# Tuning a minibinder against a helical site on a phage protein

The target was a nucleotide modification associated domain-containing protein from Caudoviricetes: MNDAQKHEKIIEEIHDMFIKKNADYGNSFEKSLDEWGLIVSAMRVQEKLDRVKTSLKHELKVKDESVEDSFLDIANYAIMTVMWLRKEKEKKEESMTYEEYEANLDKKATDERILWK

The starting design was a 93-residue minibinder: MKKKRKLTKEEKKKLKKELKEILKELGVEVPEKKLEAALMVLISLVMDGKDEISESSASIVMSYLLGKPVDKEKAINSIKKLYKKIYKMASKN

In silico complex, binder last:
Amino acid sequence: MNDAQKHEKIIEEIHDMFIKKNADYGNSFEKSLDEWGLIVSAMRVQEKLDRVKTSLKHELKVKDESVEDSFLDIANYAIMTVMWLRKEKEKKEESMTYEEYEANLDKKATDERILWK
Amino acid sequence: MKKKRKLTKEEKKKLKKELKEILKELGVEVPEKKLEAALMVLISLVMDGKDEISESSASIVMSYLLGKPVDKEKAINSIKKLYKKIYKMASKN
């Protein structure tokens, strides 16, 4: 397996993590980002880094699965944050367009996004 | 991980007032939404069962609130003290 294939396989694992957590916990992380902003994401990532920092201090190398889990969590939070940033940019662009044309429209449109905690 | 009780709306208002006073003593005023966001991330950490906040995490919260360099050691220590208070409040009455 070449490096590109290894990278793709890890991406698939992260996607599976996202799907499972979203089914179990709903969209709590996106809701927190919507309500409070990027500080939510920064703090989640920092907490995972603090777990890695603890592992470095103890020099425990026999089973370092918690380090890998922490980086997988960081990667997933980073992807979700990019998803949220793109959604916010899209909303800003759409609201400028929609405010000009939405004044008289009464339309049932469902924009549901699957999110997690 | 130890389960923590949810803080009441009144308890959150009290903590927000305390955070505001900490910032006032540091010569800083910030919008209410910023105070609320900082407090909510601190409470979220407490609810995860963390009995103390790392200096890195406290630095993030204070940098978010201050927006500029101030006596960082004093500012970080203020956040660490506030965190311990939140933790005690959430642990038991």

The target site was helical, with a hydrophobic patch (W36, I39, V40, A42, M43) beside a polar, mostly charged one (R44, Q46, E47, D50, K53). The binder covered it with helices 2 and 3 and the loop between them. All structures and effects below came from computational prediction of the interface, not from measurement.

Each mutant was built on the current lead, and every replacement refers to a binder residue.

## 1. L26->F + G67->E

Neither L26 in helix 1 nor the loop residue G67 had a steady contact with the target. The pair was expected to enhance affinity, and the mutant became the current lead. F26 and E67 made no steady contact either, so the contacts did not explain the gain.

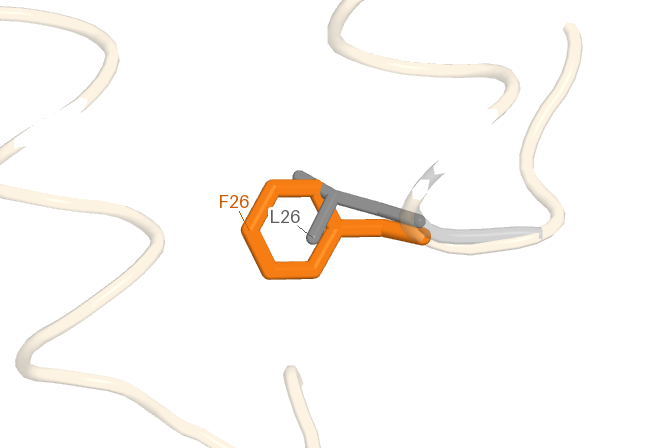
L26->F, with no target residue near enough to draw; close-ups show old side chains in gray, new ones in orange and target residues in blue. The close-ups each come from a single predicted structure, whose polar contacts are dashed; the text follows the consensus of the predictions, so the two can differ.

## 2. A37->L + D48->Y

In helix 2, A37 rested against target W36, and D48 formed a salt bridge with target R44 while lying near target E47. This mutant was expected to reduce affinity sharply and was dropped. No reliable binding pose emerged. Leucine may have crowded the tryptophan, and tyrosine could not supply the charge for the salt bridge.

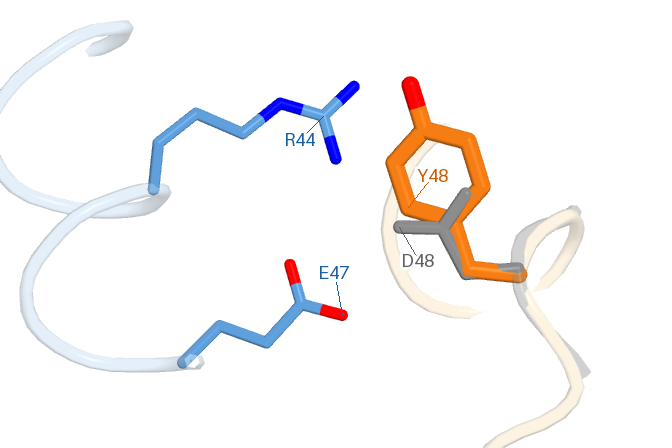
D48->Y overlaid on the earlier pose, beside target R44 and E47.

## 3. K50->R + Y64->N

The loop residue K50 lay against target E47, and Y64 in helix 3 covered target I39. A large reduction in affinity was expected, so the current lead stayed. The binder could no longer be placed with confidence. Since arginine kept the positive charge, losing the aromatic ring seemed the likelier cause, although the replacements were not tested separately.

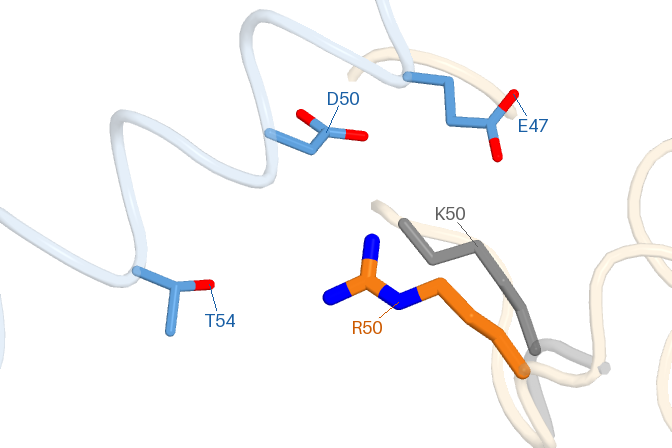
K50->R overlaid on the earlier pose, with target E47, D50 and T54.

## 4. K33->Q + V41->I

In helix 2, K33 hydrogen-bonded to the backbone of target E35 and touched target W36, while V41 sat among target I39, V40 and M43. Replacing both was expected to reduce affinity greatly, and neither change was kept. Q33 had no steady contact, I41 missed target V40, and binder E36 lost its contact with target W36. That end of the helix had probably loosened.

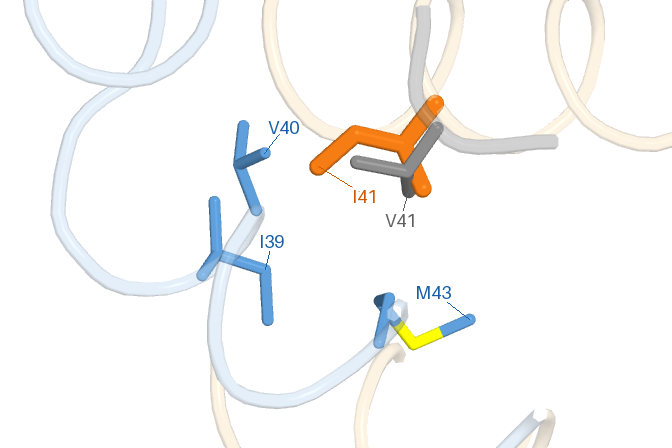
V41->I with target I39, V40 and M43.

## 5. F26->L + M40->F

F26 in helix 1, here returned to leucine, had no steady target contact; M40 in helix 2 leaned on target W36. Affinity was expected to be enhanced, making this the current lead. L26 remained out of contact, whereas F40 reached target S32 and V40 as well as W36. The broad ring plausibly covered the patch better than methionine, though the reversion may also have contributed.

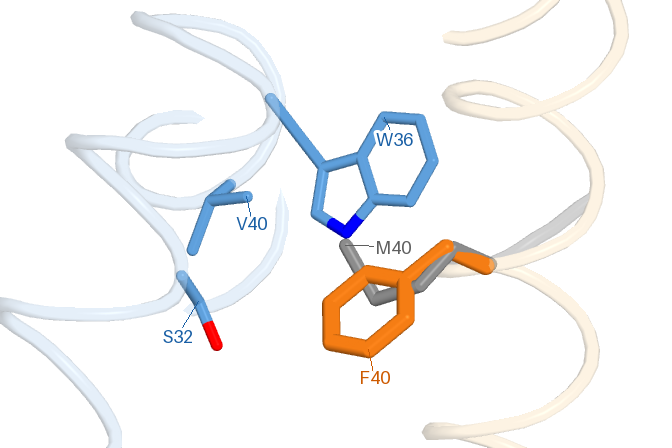
M40->F with target S32, W36 and V40.

## 6. L45->Q + A75->P

L45 in helix 2 touched target E47, while A75 in helix 4 had no steady partner on the target. Expected affinity was essentially unchanged, and the current lead was retained. Q45 only grazed target M43 and E47, and P75 made no steady contact. This suggested that close packing by leucine at position 45 was dispensable.

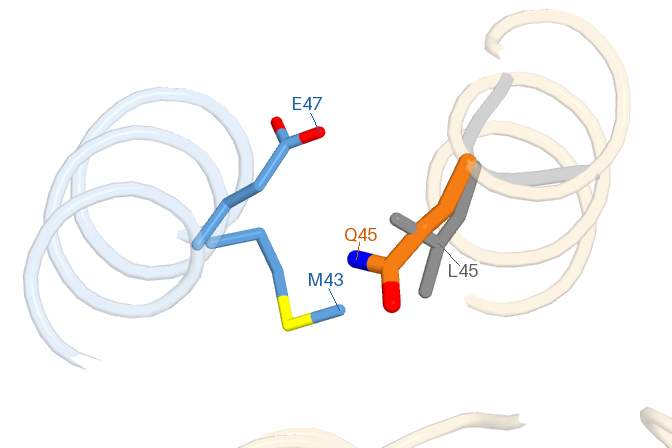
L45->Q with target M43 and E47.

## 7. L45->M + Y64->V

Here the old residues were L45, against target E47, and Y64, against target I39. The combination was expected to reduce affinity substantially and was discarded. M45 contacted target M43 instead, V64 still touched target I39, and binder K50 lost the salt bridge it had made with target E47 in the current lead. That loss, or thinner coverage by the small valine, could have been responsible.

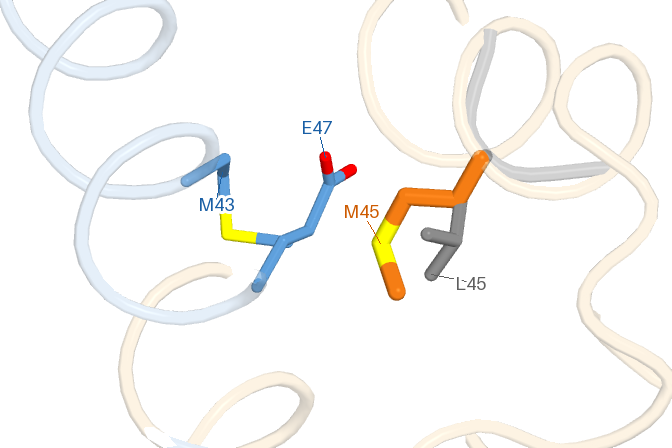
L45->M with target M43 and E47.

## 8. E36->D + F40->L

In helix 2, E36 lay against target W36, and F40 spanned target S32, W36 and V40. With affinity expected to be much reduced, the mutant was set aside. D36 and L40 each touched only target W36. Binder S44 gained a hydrogen bond to target R44, but binder K33 and I60 lost their packing against target W36 and A42, respectively. Leucine's hydrophobicity probably could not substitute for the ring's reach, though the shorter acid may have mattered too.

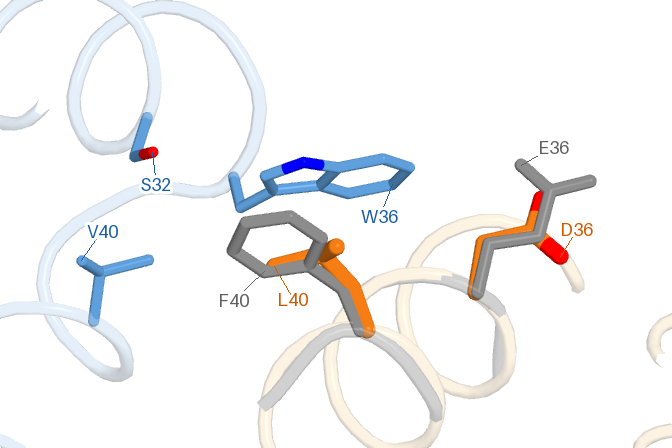
F40->L + E36->D with target S32, W36 and V40.

## 9. K50->V + S56->D + S57->A

K50 in the loop formed a salt bridge with target E47. In helix 3, S56 touched target Q46 and hydrogen-bonded to target K53, while S57 touched target M43 and hydrogen-bonded to target D50. Together the replacements were expected to enhance affinity, and all three entered the current lead.

D56 formed a salt bridge with target K53 despite the nearby like charge of target D50. V50 kept the packing against target E47, which binder D48 now joined, and A57 stayed on target M43. The new ion pair and a more hydrophobic neighbour for the methionine may have outweighed the lost polar bonds, but no single replacement could be credited.

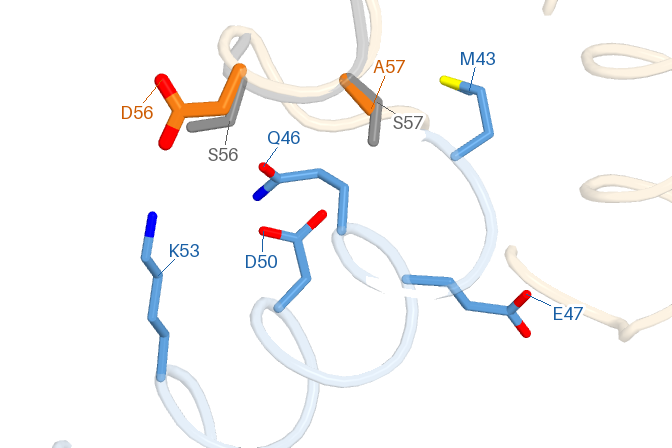
S56->D + S57->A with target M43, Q46, E47, D50 and K53.

## 10. D56->L + I60->Q

In helix 3, D56 paired with target K53, and I60 nestled against target A42, M43 and Q46. A steep reduction in affinity was expected, and the current lead stood. The prediction gave no trustworthy pose. The swap probably mismatched both surfaces, presenting a hydrocarbon to a charged spot and an amide to a largely hydrophobic one.

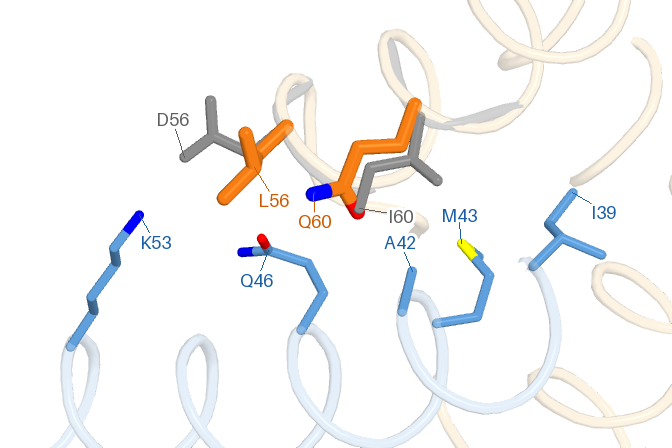
I60->Q + D56->L overlaid on the earlier pose, with target I39, A42, M43, Q46 and K53.

## 11. E36->Q + V41->L

E36 touched target W36, and V41 contacted target I39, V40 and M43. This pair was expected to reduce affinity and was not carried forward. Both new residues kept those partners, but binder F40 lost target V40 while binder I60 picked up target I39. The larger leucine may have nudged the packing out of register, although an effect of removing the charge could not be excluded.

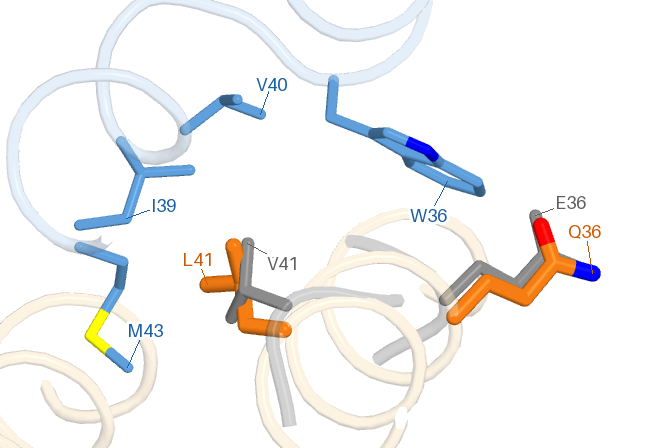
V41->L + E36->Q with target W36, I39, V40 and M43.

## 12. V50->I + D56->W + Y64->N

V50 touched target E47, D56 met target Q46 and K53, and Y64 lay on target I39. The mutant was expected to reduce affinity severely and was rejected. The binder adopted a different pose, with I50 still at target E47, W56 on target I39, A42, M43 and Q46, and N64 at target W36. Tryptophan may have drawn helix 3 toward the hydrophobic patch, gaining contacts at the expense of the overall fit.

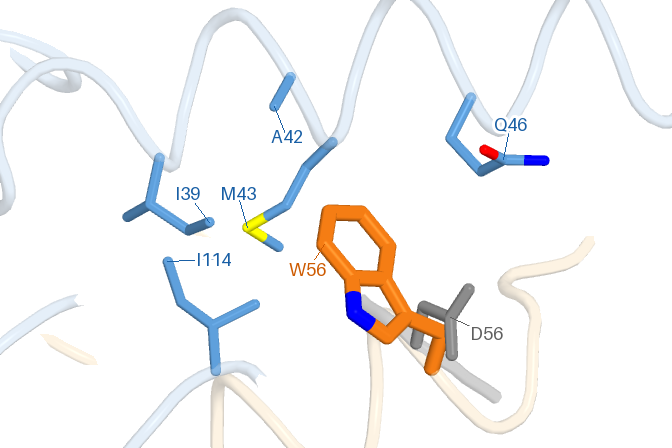
D56->W, with the old binder overlaid on the new pose, near target I39, A42, M43, Q46 and I114.

## 13. I53->V + I60->P

The loop residue I53 only brushed target M43, whereas I60 sat against target A42, M43 and Q46. Expected affinity was greatly reduced, leaving the current lead in place. No dependable pose was found. Proline lacks the backbone NH used in helical hydrogen bonding, so it probably distorted helix 3 besides removing isoleucine's packing.

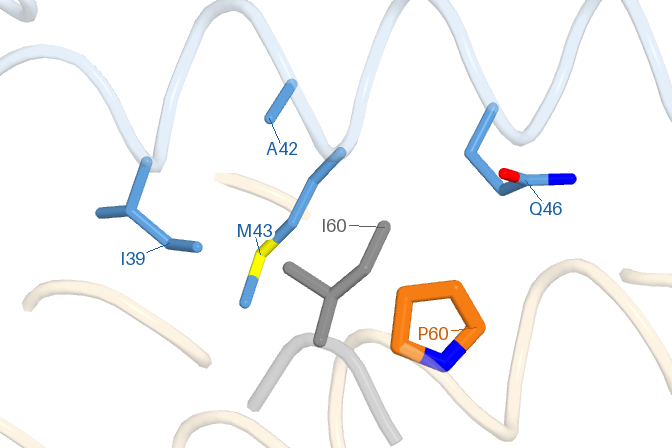
I60->P with target I39, A42, M43 and Q46.

## 14. D56->Q + A57->G + V61->K

Along helix 3, D56 paired with target K53, and both A57 and V61 touched target M43. These replacements were expected to reduce affinity heavily, and none was kept. The binder's placement became uncertain. Each offered a plausible cause: glutamine removed a charge, glycine tends to destabilize helices, and lysine put a charge where the target offered methionine.

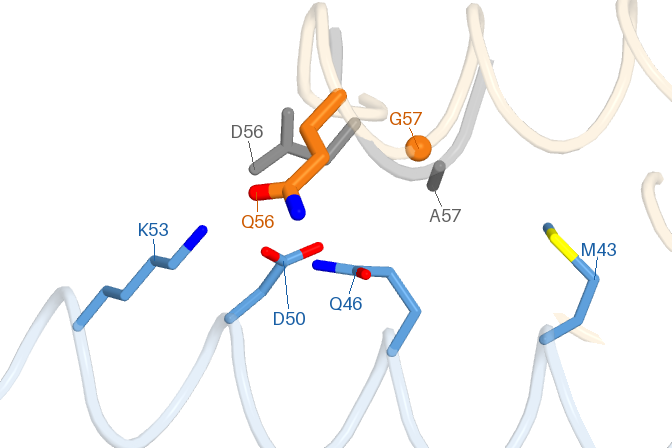
D56->Q + A57->G overlaid on the earlier pose, with target M43, Q46, D50 and K53.

## 15. E36->Q + A37->N + D48->F

In helix 2, E36 and A37 both contacted target W36, while D48 paired with target R44 and touched target E47. Much reduced affinity was expected, so the current lead remained. There was no reliable pose to inspect. As in mutant 2, the small alanine and the salt-bridging aspartate disappeared together, suggesting that at least one of them mattered.

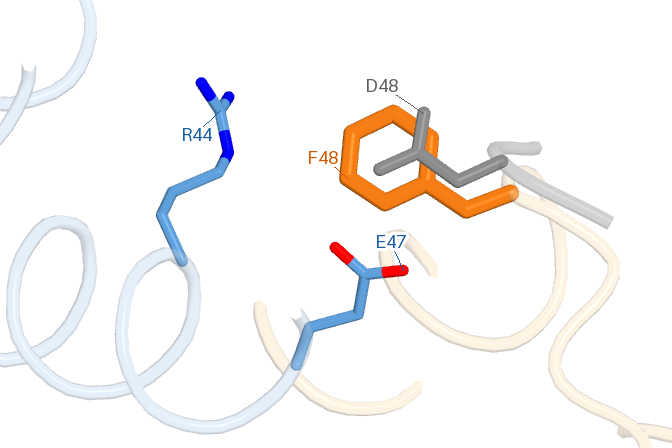
D48->F with target R44 and E47.

## 16. F40->R + V41->L + Y64->H

F40 covered target S32, W36 and V40; V41 met target I39, V40 and M43; and Y64 touched target I39. The triple replacement was expected to reduce affinity drastically and was abandoned. The prediction did not settle on a convincing pose. Arginine and histidine were probably too polar for this hydrophobic surface, and leucine may have added crowding.

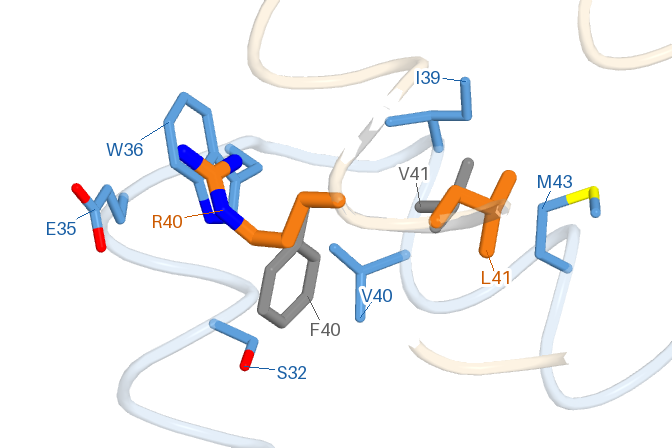
V41->L + F40->R overlaid on the earlier pose, with target S32, E35, W36, I39, V40 and M43.

## 17. F40->R + S44->L

F40 lay across target S32, W36 and V40, and S44, a turn further along helix 2, made only glancing contact with target R44. Reduced affinity was expected, and the mutant was passed over. R40 retained only target W36, and L44 still hardly reached target R44. Binder L45 gained target M43, while binder D56 lost target Q46. Poorer coverage at position 40 was a likely cost.

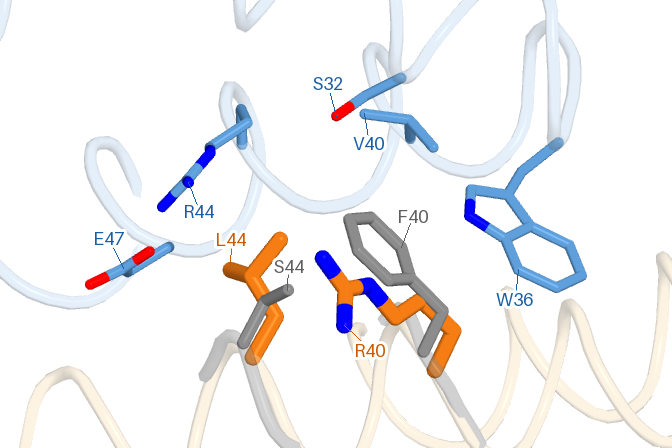
F40->R + S44->L with target S32, W36, V40, R44 and E47.

## 18. E36->K + F40->R

E36 and F40 shared target W36, with F40 also reaching target S32 and V40. This mutant was expected to reduce affinity by a wide margin and was not adopted. K36 and R40 touched only target W36, and binder K33 lost both its hydrogen bond to target E35 and its packing against target W36. Clustering positive charges at binder positions 33, 36 and 40 may have pushed K33 away.

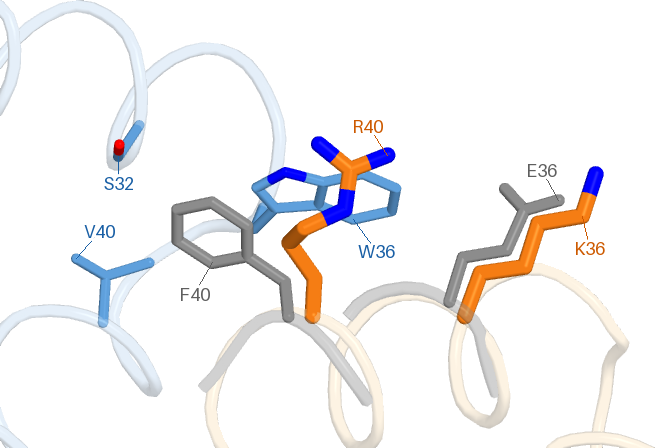
F40->R + E36->K with target S32, W36 and V40.

## The resulting design and its interface

The best design overall was mutant 9: MKKKRKLTKEEKKKLKKELKEILKELGVEVPEKKLEAALFVLISLVMDGVDEISEDAASIVMSYLLEKPVDKEKAINSIKKLYKKIYKMASKN

It carried M40->F + K50->V + S56->D + S57->A + G67->E. Together these were expected to enhance affinity greatly over the start, and the interface was predicted with confidence.

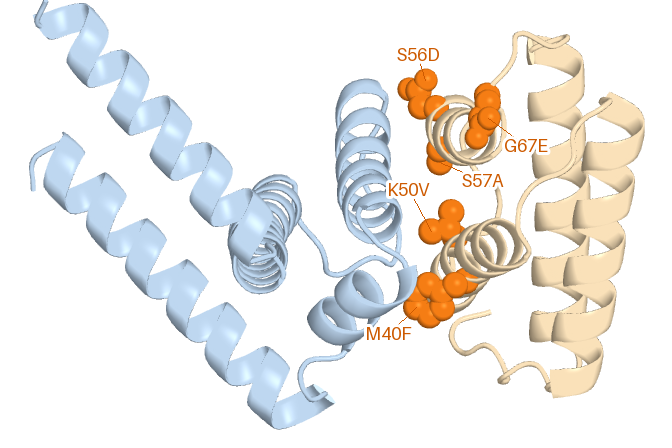
The final complex, with the target in pale blue, the binder in pale orange and side chains that differ from the start as orange spheres.

On the hydrophobic patch, the predictions favored closely fitted side chains. Binder F40 spread an aromatic ring over target S32, W36 and V40, flanked by a small A37 and a compact V41. Binder A57, I60 and V61 gave target M43 nonpolar neighbours, and the aromatic Y64 covered target I39.

Around that core, they favored complementary polar groups: binder K33 at the backbone of target E35, with binder E36 alongside on target W36, and the binder acids D48 and D56 opposite target R44 and K53. Valine sufficed at binder position 50, and position 45 appeared to tolerate glutamine.

Because replacements always came in groups, these preferences remained inferences. Within that limit, the predictions favored avoiding extra bulk at binder positions 37 and 41, smaller or more polar residues at 40 and 64, loss of the acids at 48 and 56, and polar or helix-breaking replacements at 60 and 61.